A threonine in a loop of the target, an HNH endonuclease from Hyphomicrobiales, lay where the heavy and light chains of an antibody Fv met. All structures and binding outcomes described here were computed, with no affinity measurements behind them.

Target sequence: MPGTFRPKGAPSRKEQNREADDRRGSASKRGYNHRWSKARDTHLRRSPICIGCEAIGRTQAATVVDHVDPHHGDSAKFWDTSMWQSCCKWHHDSVKQQLEAMYAAGRIPLSELWLNSETAQRIATGLLG

Starting Fv: VH: QVQLQESGPGLVKPSETLSLTCTVSGFFGSRIRYHWVRQAPGKGLEWLGVINIYGNSNYNTPFTSRLTISVDTSKNQFSLKLSSVTAADTAVYYCARSYYGVFEHWGQGTLVTVSS VL: EIVLTQSPDFQSVTPKEKVTITCRASQSVFYLLHWYQQKPDQSPKLLIKHADQLESGIPSRFSGSGSGTDFTLTINSLEAEDAATYYCQQVLQDPLTFGQGTKLEIK

A model of the two together, with the target as the first chain:
């Protein structure tokens, strides 16, 4: 889901200093990335269906764990598992982005950033229809 | 106790529209999905599509151009229309209800024969 | 589309034997797989939900196991009334799909 552990693993860049970007882990950062990967996989196993799709009467496998509350680097928000939601890429890229824009503009409250919210459902059905 | 009952014509001519209704005797809710499943004679189960009480539907890929599923919440009914039928559409048609993905209740099924 | 492949397609079995039916998914469906029994001229009957949870009223000789892509339905000490066709079903994503079925006969 997030670009936090950004895959810099492009083999096409082996020639220069391919290791420079791959290497940037301190021990703390490597432990953080492993922790996130395990926690994300655990959440997806427990909640494998996109909650946005489910709310509009569809069943679609989730592939992303989305942070409902945009964390902007805040570790406490990042690890608040009560604010994690499983979703498919389409809901993440199409619906959540619109919700976040509306939230940043002060037009909706935080509670509407859930992909099963009324606002999320209207956006999703409008895009599909 | 939830009951589902299919109704509609048992014989349909080729190229015409197959139309079935499922009457549900139980409470309709937002977490409940209503499905159509069919089974050709001697063959396996085939999921056709689903609808919820808000009218949001989804169809199995081969049927997207011919299938319409509708819901009438005032009558506790949902329906199937399958256009341009051929003999390959001869099957027992089941309606079913799911709660959080579990198909807990099925109708008894109705045979629809497509024949000239 | 997630394809479910059952094995075997058909099996003739003696009463009291242990029967194992497998279902293999073309991609992980986690625990979101159900098993059904269908007797001639009847609707499918739910046996096992979520891979391994026995449905209320189903005899304890039925059990389910597996997760991800490989699932098994087991009938310990087969009874004559267990002659039927058995289907697995995935409910991870639309289109919802069934396995092709496994027909058990008693002989």
């Amino acid at each position: 889901m997030p670009g936090t552990f950004r895959p810099k693993g492009a083999p096409s860049r082996k020639e220069q200093n391919r290791e420079a970007d791959d290497r940037r882990g301190s021990a703390s950062k490597r432990g953080y990335n492993h922790r996130w990967s395990k926690a994300r996989d655990t959440h997806l196993r427990r909640s494998p269906i996109c909650i946005g799709c489910e709310a509009i009467g569809r069943t679609q496998a989730a592939t992303v764990v989305d942070h409902v509350d945009p964390h902007h680097g805040d570790s406490a928000k990042f690890w608040d598992t009560s604010m994690w939601q499983s979703c498919c890429k389409w809901h993440h890229d199409s619906v959540k982005q619109q919700l976040e824009a509306m939230y940043a503009a002060g037009r909706i409250p935080l509670s509407e950033l859930w992909l099963n919210s009324e606002t999320a459902q209207r956006i999703a059905t409008g895009l599909l229809g | 106790q939830v009951q589902l009952q299919e109704s509609g014509p048992g014989l349909v001519k080729p190229s015409e529209t197959l139309s079935l209704t499922c009457t549900v005797s139980g409470f309709f809710g937002s977490r409940i999905r209503y499905h159509w499943v069919r089974q050709a004679p001697g063959k396996g189960l085939e999921w056709l599509g689903v609808i919820n009480i808000y009218g949001n539907s989804n169809y199995n890929t081969p049927f997207t151009s011919r299938l319409t599923i509708s819901v009438d919440t005032s009558k506790n009914q949902f329906s199937l229309k399958l256009s341009s039928v051929t003999a390959a559409d001869t099957a027992v048609y089941y309606c079913a209800r799911s709660y959080y993905g579990v198909f807990e209740h099925w109708g008894q099924g109705t045979l629809v024969t497509v024949s000239s | 589309e997630i394809v479910l492949t059952q094995s075997p397609d058909f099996q003739s079995v003696t009463p009291k034997e242990k029967v194992t039916i497998t279902c293999r998914a073309s991609q992980s469906v986690f625990y979101l797989l159900h098993w059904y029994q269908q007797k001639p001229d009847q609707s499918p009957k739910l046996l096992i939900k979520h891979a391994d949870q026995l449905e209320s009223g189903i005899p304890s000789r039925f059990s389910g196991s597996g997760s991800g892509t490989d699932f098994t339905l087991t009938i310990n000490s087969l009874e004559a009334e267990d002659a039927a066709t058995y289907y697995c079903q995935q409910v991870l994503q639309d289109p919802l799909t069934f396995g092709q079925g496994t027909k058990l006969e008693i002989k």

Binder residues carry the prefix H: or L: and are numbered sequentially along each chain; target residues have no prefix. At the start, that threonine, T59, formed hydrogen bonds with H:R33 and L:D94, while CDR-L1 rested against P48. Each design was compared with the best so far, called the reference, which was initially the starting Fv.

H:N52→G + H:N56→L was disfavored by the calculation. In CDR-H2, H:N52 had only grazed I56 and G57, whereas H:N56 had lain against I56 and hydrogen-bonded to its backbone. The variant could not be placed reliably on the target. Leucine cannot form a side-chain hydrogen bond and glycine may loosen the loop, so either replacement could have been responsible.

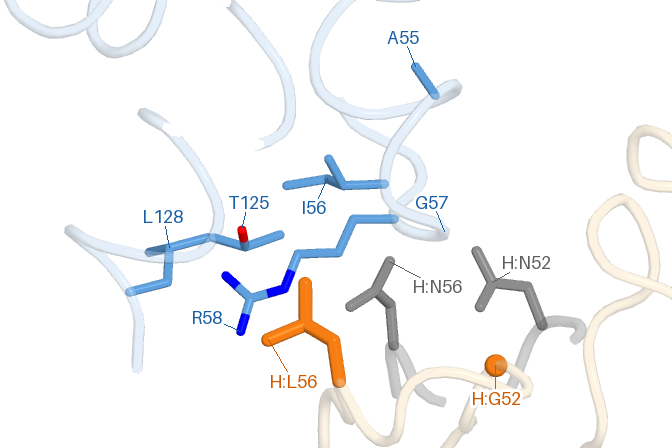
H:N52→G + H:N56→L is shown near I56 and G57, with old side chains in gray, new ones in orange and target residues in blue. Here and below, any dashes link polar atoms that lie close in one sampled model; the discussion ignores those that don't recur across predictions.

H:N56→T was predicted to diminish binding sharply, and its bound position was uncertain. Threonine is polar but shorter than asparagine, and may not have reached the I56 backbone. Since leucine also lacks the amide, both results were consistent with a need for that group.

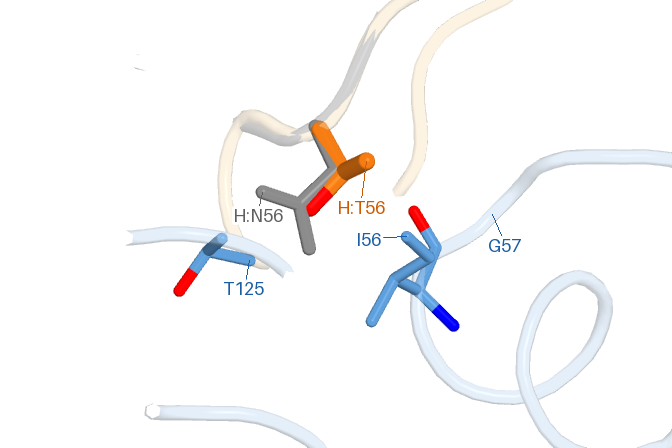
H:N56→T is overlaid on the reference pose beside I56, G57 and T125.

With L:Y31→D + L:D94→H, predicted affinity decreased greatly. L:Y31 in CDR-L1 had leaned on P48, and L:D94 in CDR-L3 had held T59 through packing and hydrogen bonds. No dependable complex emerged. Exchanging a ring for a charge beside proline and enlarging the side chain beside T59 were both plausible costs, but they were not separated.

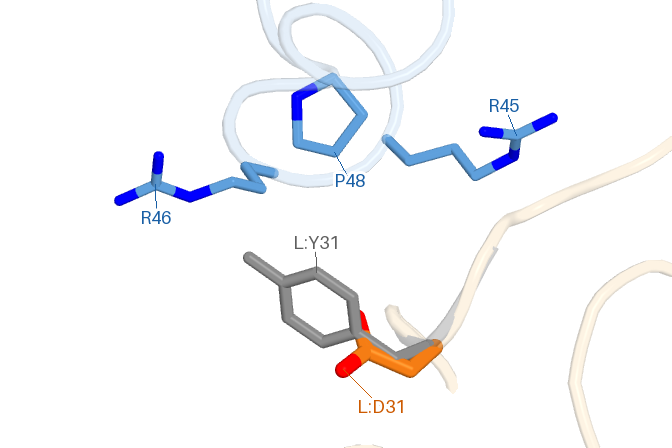
L:Y31→D is overlaid on the reference pose near R45, R46 and P48.

The H:N58→G design was expected to be a much weaker binder. This CDR-H2 asparagine had rested against the target's R58, and the variant had no well-defined binding mode. Glycine leaves no side chain for that contact and may also have made the backbone too flexible.

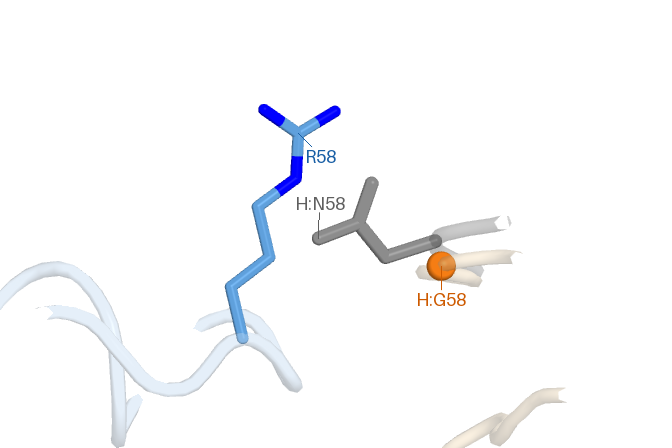
H:N58→G is shown beside the target's R58.

L:L32→W was strongly disfavored by the calculation. The CDR-L1 leucine had fitted against the nonpolar P48 and I49. Tryptophan is also hydrophobic but was probably too large for the space, although the modelled complex was too uncertain to confirm a clash.

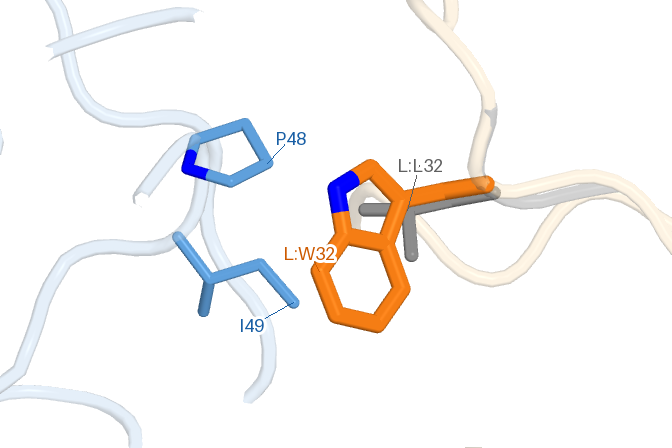
L:L32→W is shown with P48 and I49.

H:R33→Y produced a large decrease in predicted affinity. From CDR-H1, the arginine had hydrogen-bonded to T59 and the G57 backbone; no trustworthy contacts could be assigned to tyrosine. A rigid ring with one hydroxyl probably could not reproduce the reach and multiple hydrogen-bond donors of arginine.

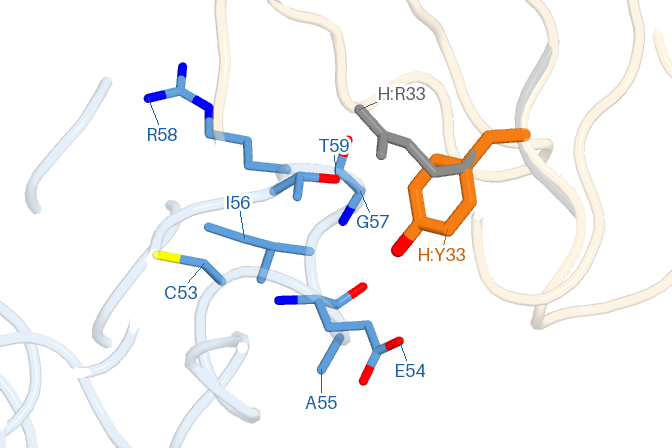
H:R33→Y is overlaid on the reference pose near E54, G57, R58 and T59.

H:N52→R + L:V91→W was predicted to diminish binding severely. H:N52 had made only glancing contact with I56 and G57, as had L:V91 in CDR-L3 with I49 and T59. The variant's placement was unresolved. Light contact need not mean spare room, and either bulky replacement may have crowded the interface.

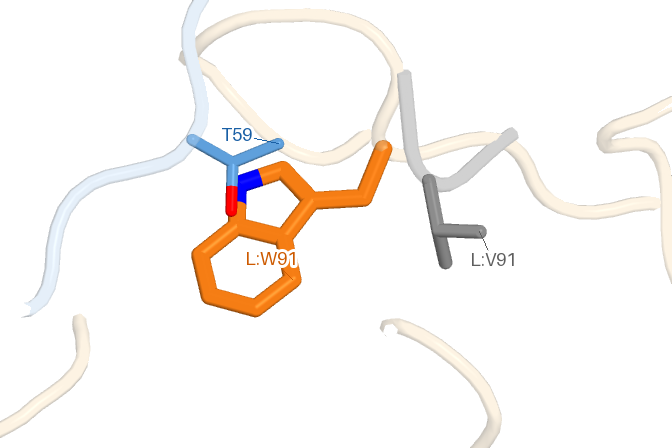
L:V91→W is overlaid on the reference pose next to T59.

L:Y31→F was strongly favored by the calculation and became the reference. Tyrosine had contacted P48, whereas phenylalanine lay against both R45 and P48, and the Fv shifted on the target. H:R31 gained a hydrogen bond to the I49 backbone and contact with I51, and H:R33 settled against E54. Meanwhile, L:F30 left R45 and P48, and L:L92 left P48. Removing the hydroxyl may have let the ring sit closer without burying a polar group, allowing the heavy chain to engage more fully.

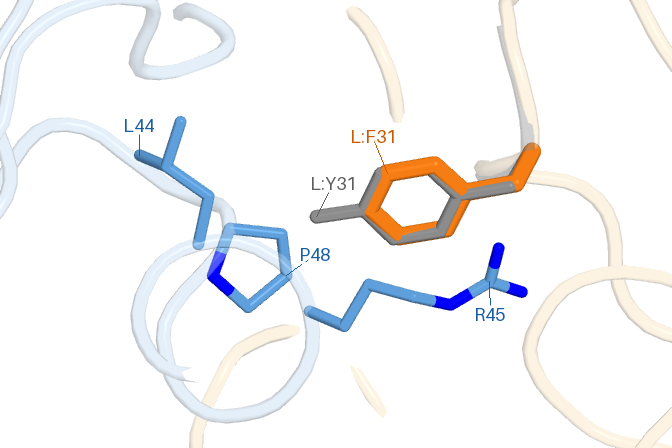
L:Y31→F is shown near L44, R45 and P48, with the earlier binder overlaid on the variant's pose.

On this background, L:D94→T decreased predicted affinity markedly. The aspartate had touched T59 and hydrogen-bonded to both its backbone and its side chain, while the variant lacked a credible bound arrangement. A neutral, branched threonine was probably a poor substitute for a carboxylate as a hydrogen-bond acceptor.

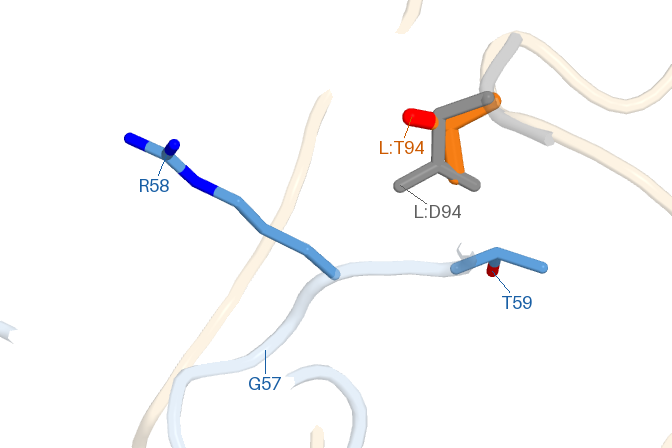
L:D94→T is overlaid on the reference pose beside G57, R58 and T59.

The L:L96→I design was expected to be a far weaker binder. This CDR-L3 leucine had pressed against T59, and with isoleucine the Fv could not be positioned with any certainty. The two side chains are isomers, which suggested that shape mattered here beyond hydrophobicity alone.

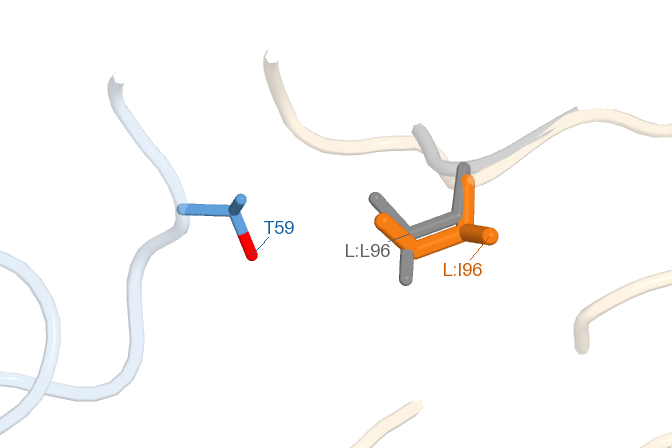
L:L96→I is overlaid on the reference pose at T59.

L:D94→K was heavily disfavored by the calculation. The hydrogen bonds between aspartate and T59 gave way to an ill-defined interface. Lysine is longer, positively charged and unable to accept side-chain hydrogen bonds. Together with the threonine and histidine designs, this pointed to a preference for a short carboxylate.

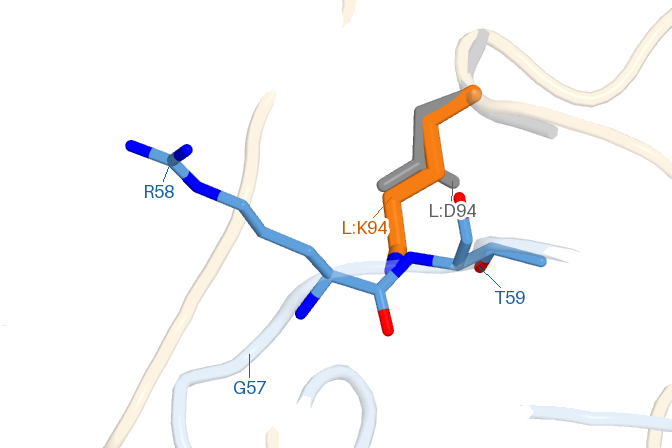
L:D94→K is overlaid on the reference pose near G57, R58 and T59.

L:D52→P was predicted to boost binding and was carried forward. The CDR-L2 aspartate had formed a salt bridge with R45, whereas proline made no lasting contact with the target. The contacts therefore did not explain the gain. Proline restricts the backbone and might have steadied the loop.

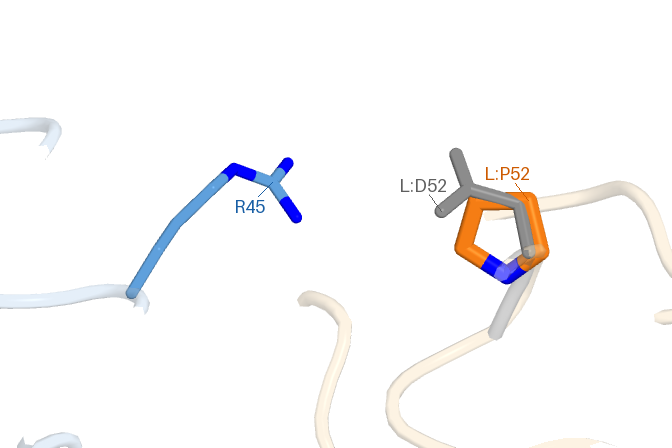
L:D52→P is shown with R45.

For H:R33→Y + H:N58→W, predicted affinity decreased steeply. In the reference, H:R33 lay along E54 and hydrogen-bonded to T59 and the R58 backbone, while H:N58 only brushed G57 and R58. The variant yielded no reliable geometry. Loss of the arginine was a likely cause, given the earlier single replacement, but the effect of tryptophan remained unknown.

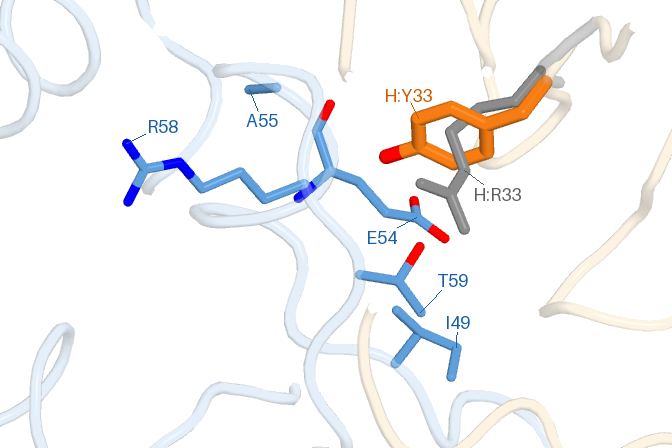
H:R33→Y is overlaid on the reference pose among I49, E54, R58 and T59.

The H:Y100→N + L:L92→H design was expected to be a stronger binder and became the reference. In CDR-H3, tyrosine had covered S47 and P48; asparagine kept the P48 contact and hydrogen-bonded to the R46 backbone. In CDR-L3, histidine retained leucine's packing and backbone-to-backbone hydrogen bond with A61. Elsewhere, L:F30 gained contact with A61 and T63, and H:R31 lost its bond to I49. The new bond to R46 may have helped, but neither replacement could be credited alone.

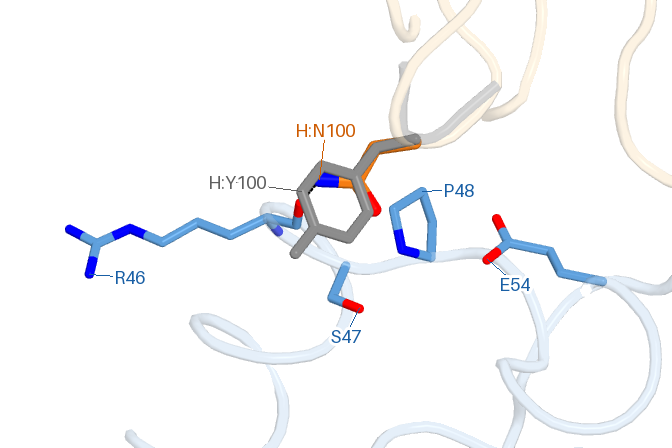
H:Y100→N is shown near R46, S47 and P48.

L:H92→Y left predicted affinity essentially unchanged, and histidine was retained. Tyrosine made the same packing contact and backbone hydrogen bond with A61, although L:F30 lost its contact with that alanine. A bond between backbones requires no particular side chain, which may explain why it persisted with leucine, histidine and tyrosine.

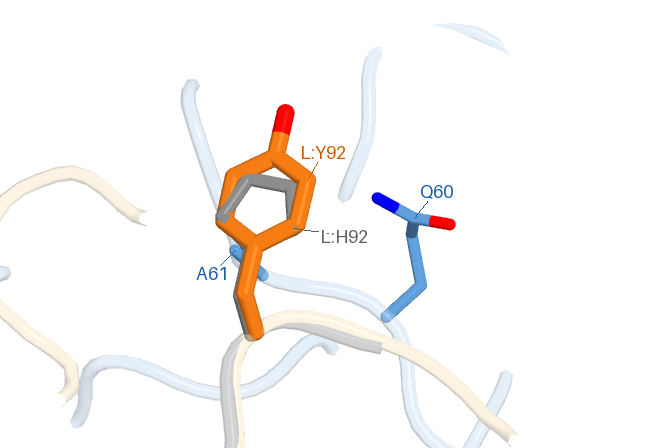
L:H92→Y is shown beside Q60 and A61.

The best design carried H:Y100→N + L:Y31→F + L:D52→P + L:L92→H. It was expected to be a far stronger binder than the starting Fv, and its interface was modelled with confidence.

Final Fv: VH: QVQLQESGPGLVKPSETLSLTCTVSGFFGSRIRYHWVRQAPGKGLEWLGVINIYGNSNYNTPFTSRLTISVDTSKNQFSLKLSSVTAADTAVYYCARSYNGVFEHWGQGTLVTVSS VL: EIVLTQSPDFQSVTPKEKVTITCRASQSVFFLLHWYQQKPDQSPKLLIKHAPQLESGIPSRFSGSGSGTDFTLTINSLEAEDAATYYCQQVHQDPLTFGQGTKLEIK

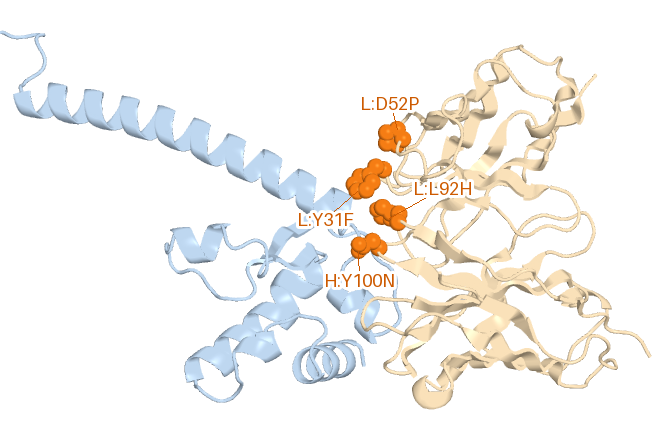
The whole final complex is shown with the target in pale blue, the binder in pale orange and the side chains that differ from the start as orange spheres.

Overall, the predictions favored a binder that gripped two loop segments of the target. Around T59, they preferred arginine at H:33 and aspartate at L:94 for hydrogen bonding, with leucine at L:96 for packing. Around P48, they preferred phenylalanine over tyrosine at L:31 and leucine over tryptophan at L:32. Asparagine was favored at H:56, where it ultimately touched I56 and hydrogen-bonded to Q121 and the A55 backbone, and also at H:58. Proline was favored at L:52 despite the lost salt bridge. Asparagine at H:100 was supported only jointly with histidine at L:92, a position that also accepted tyrosine. The final salt bridge from H:R31 to E54 and the contacts of H:Y54 with A55, N116 and Q121 went untested.

The calculations argued against replacing the polar partners of T59, changing the branching at L:96, introducing glycine at H:58, or adding bulk beside P48 and I49.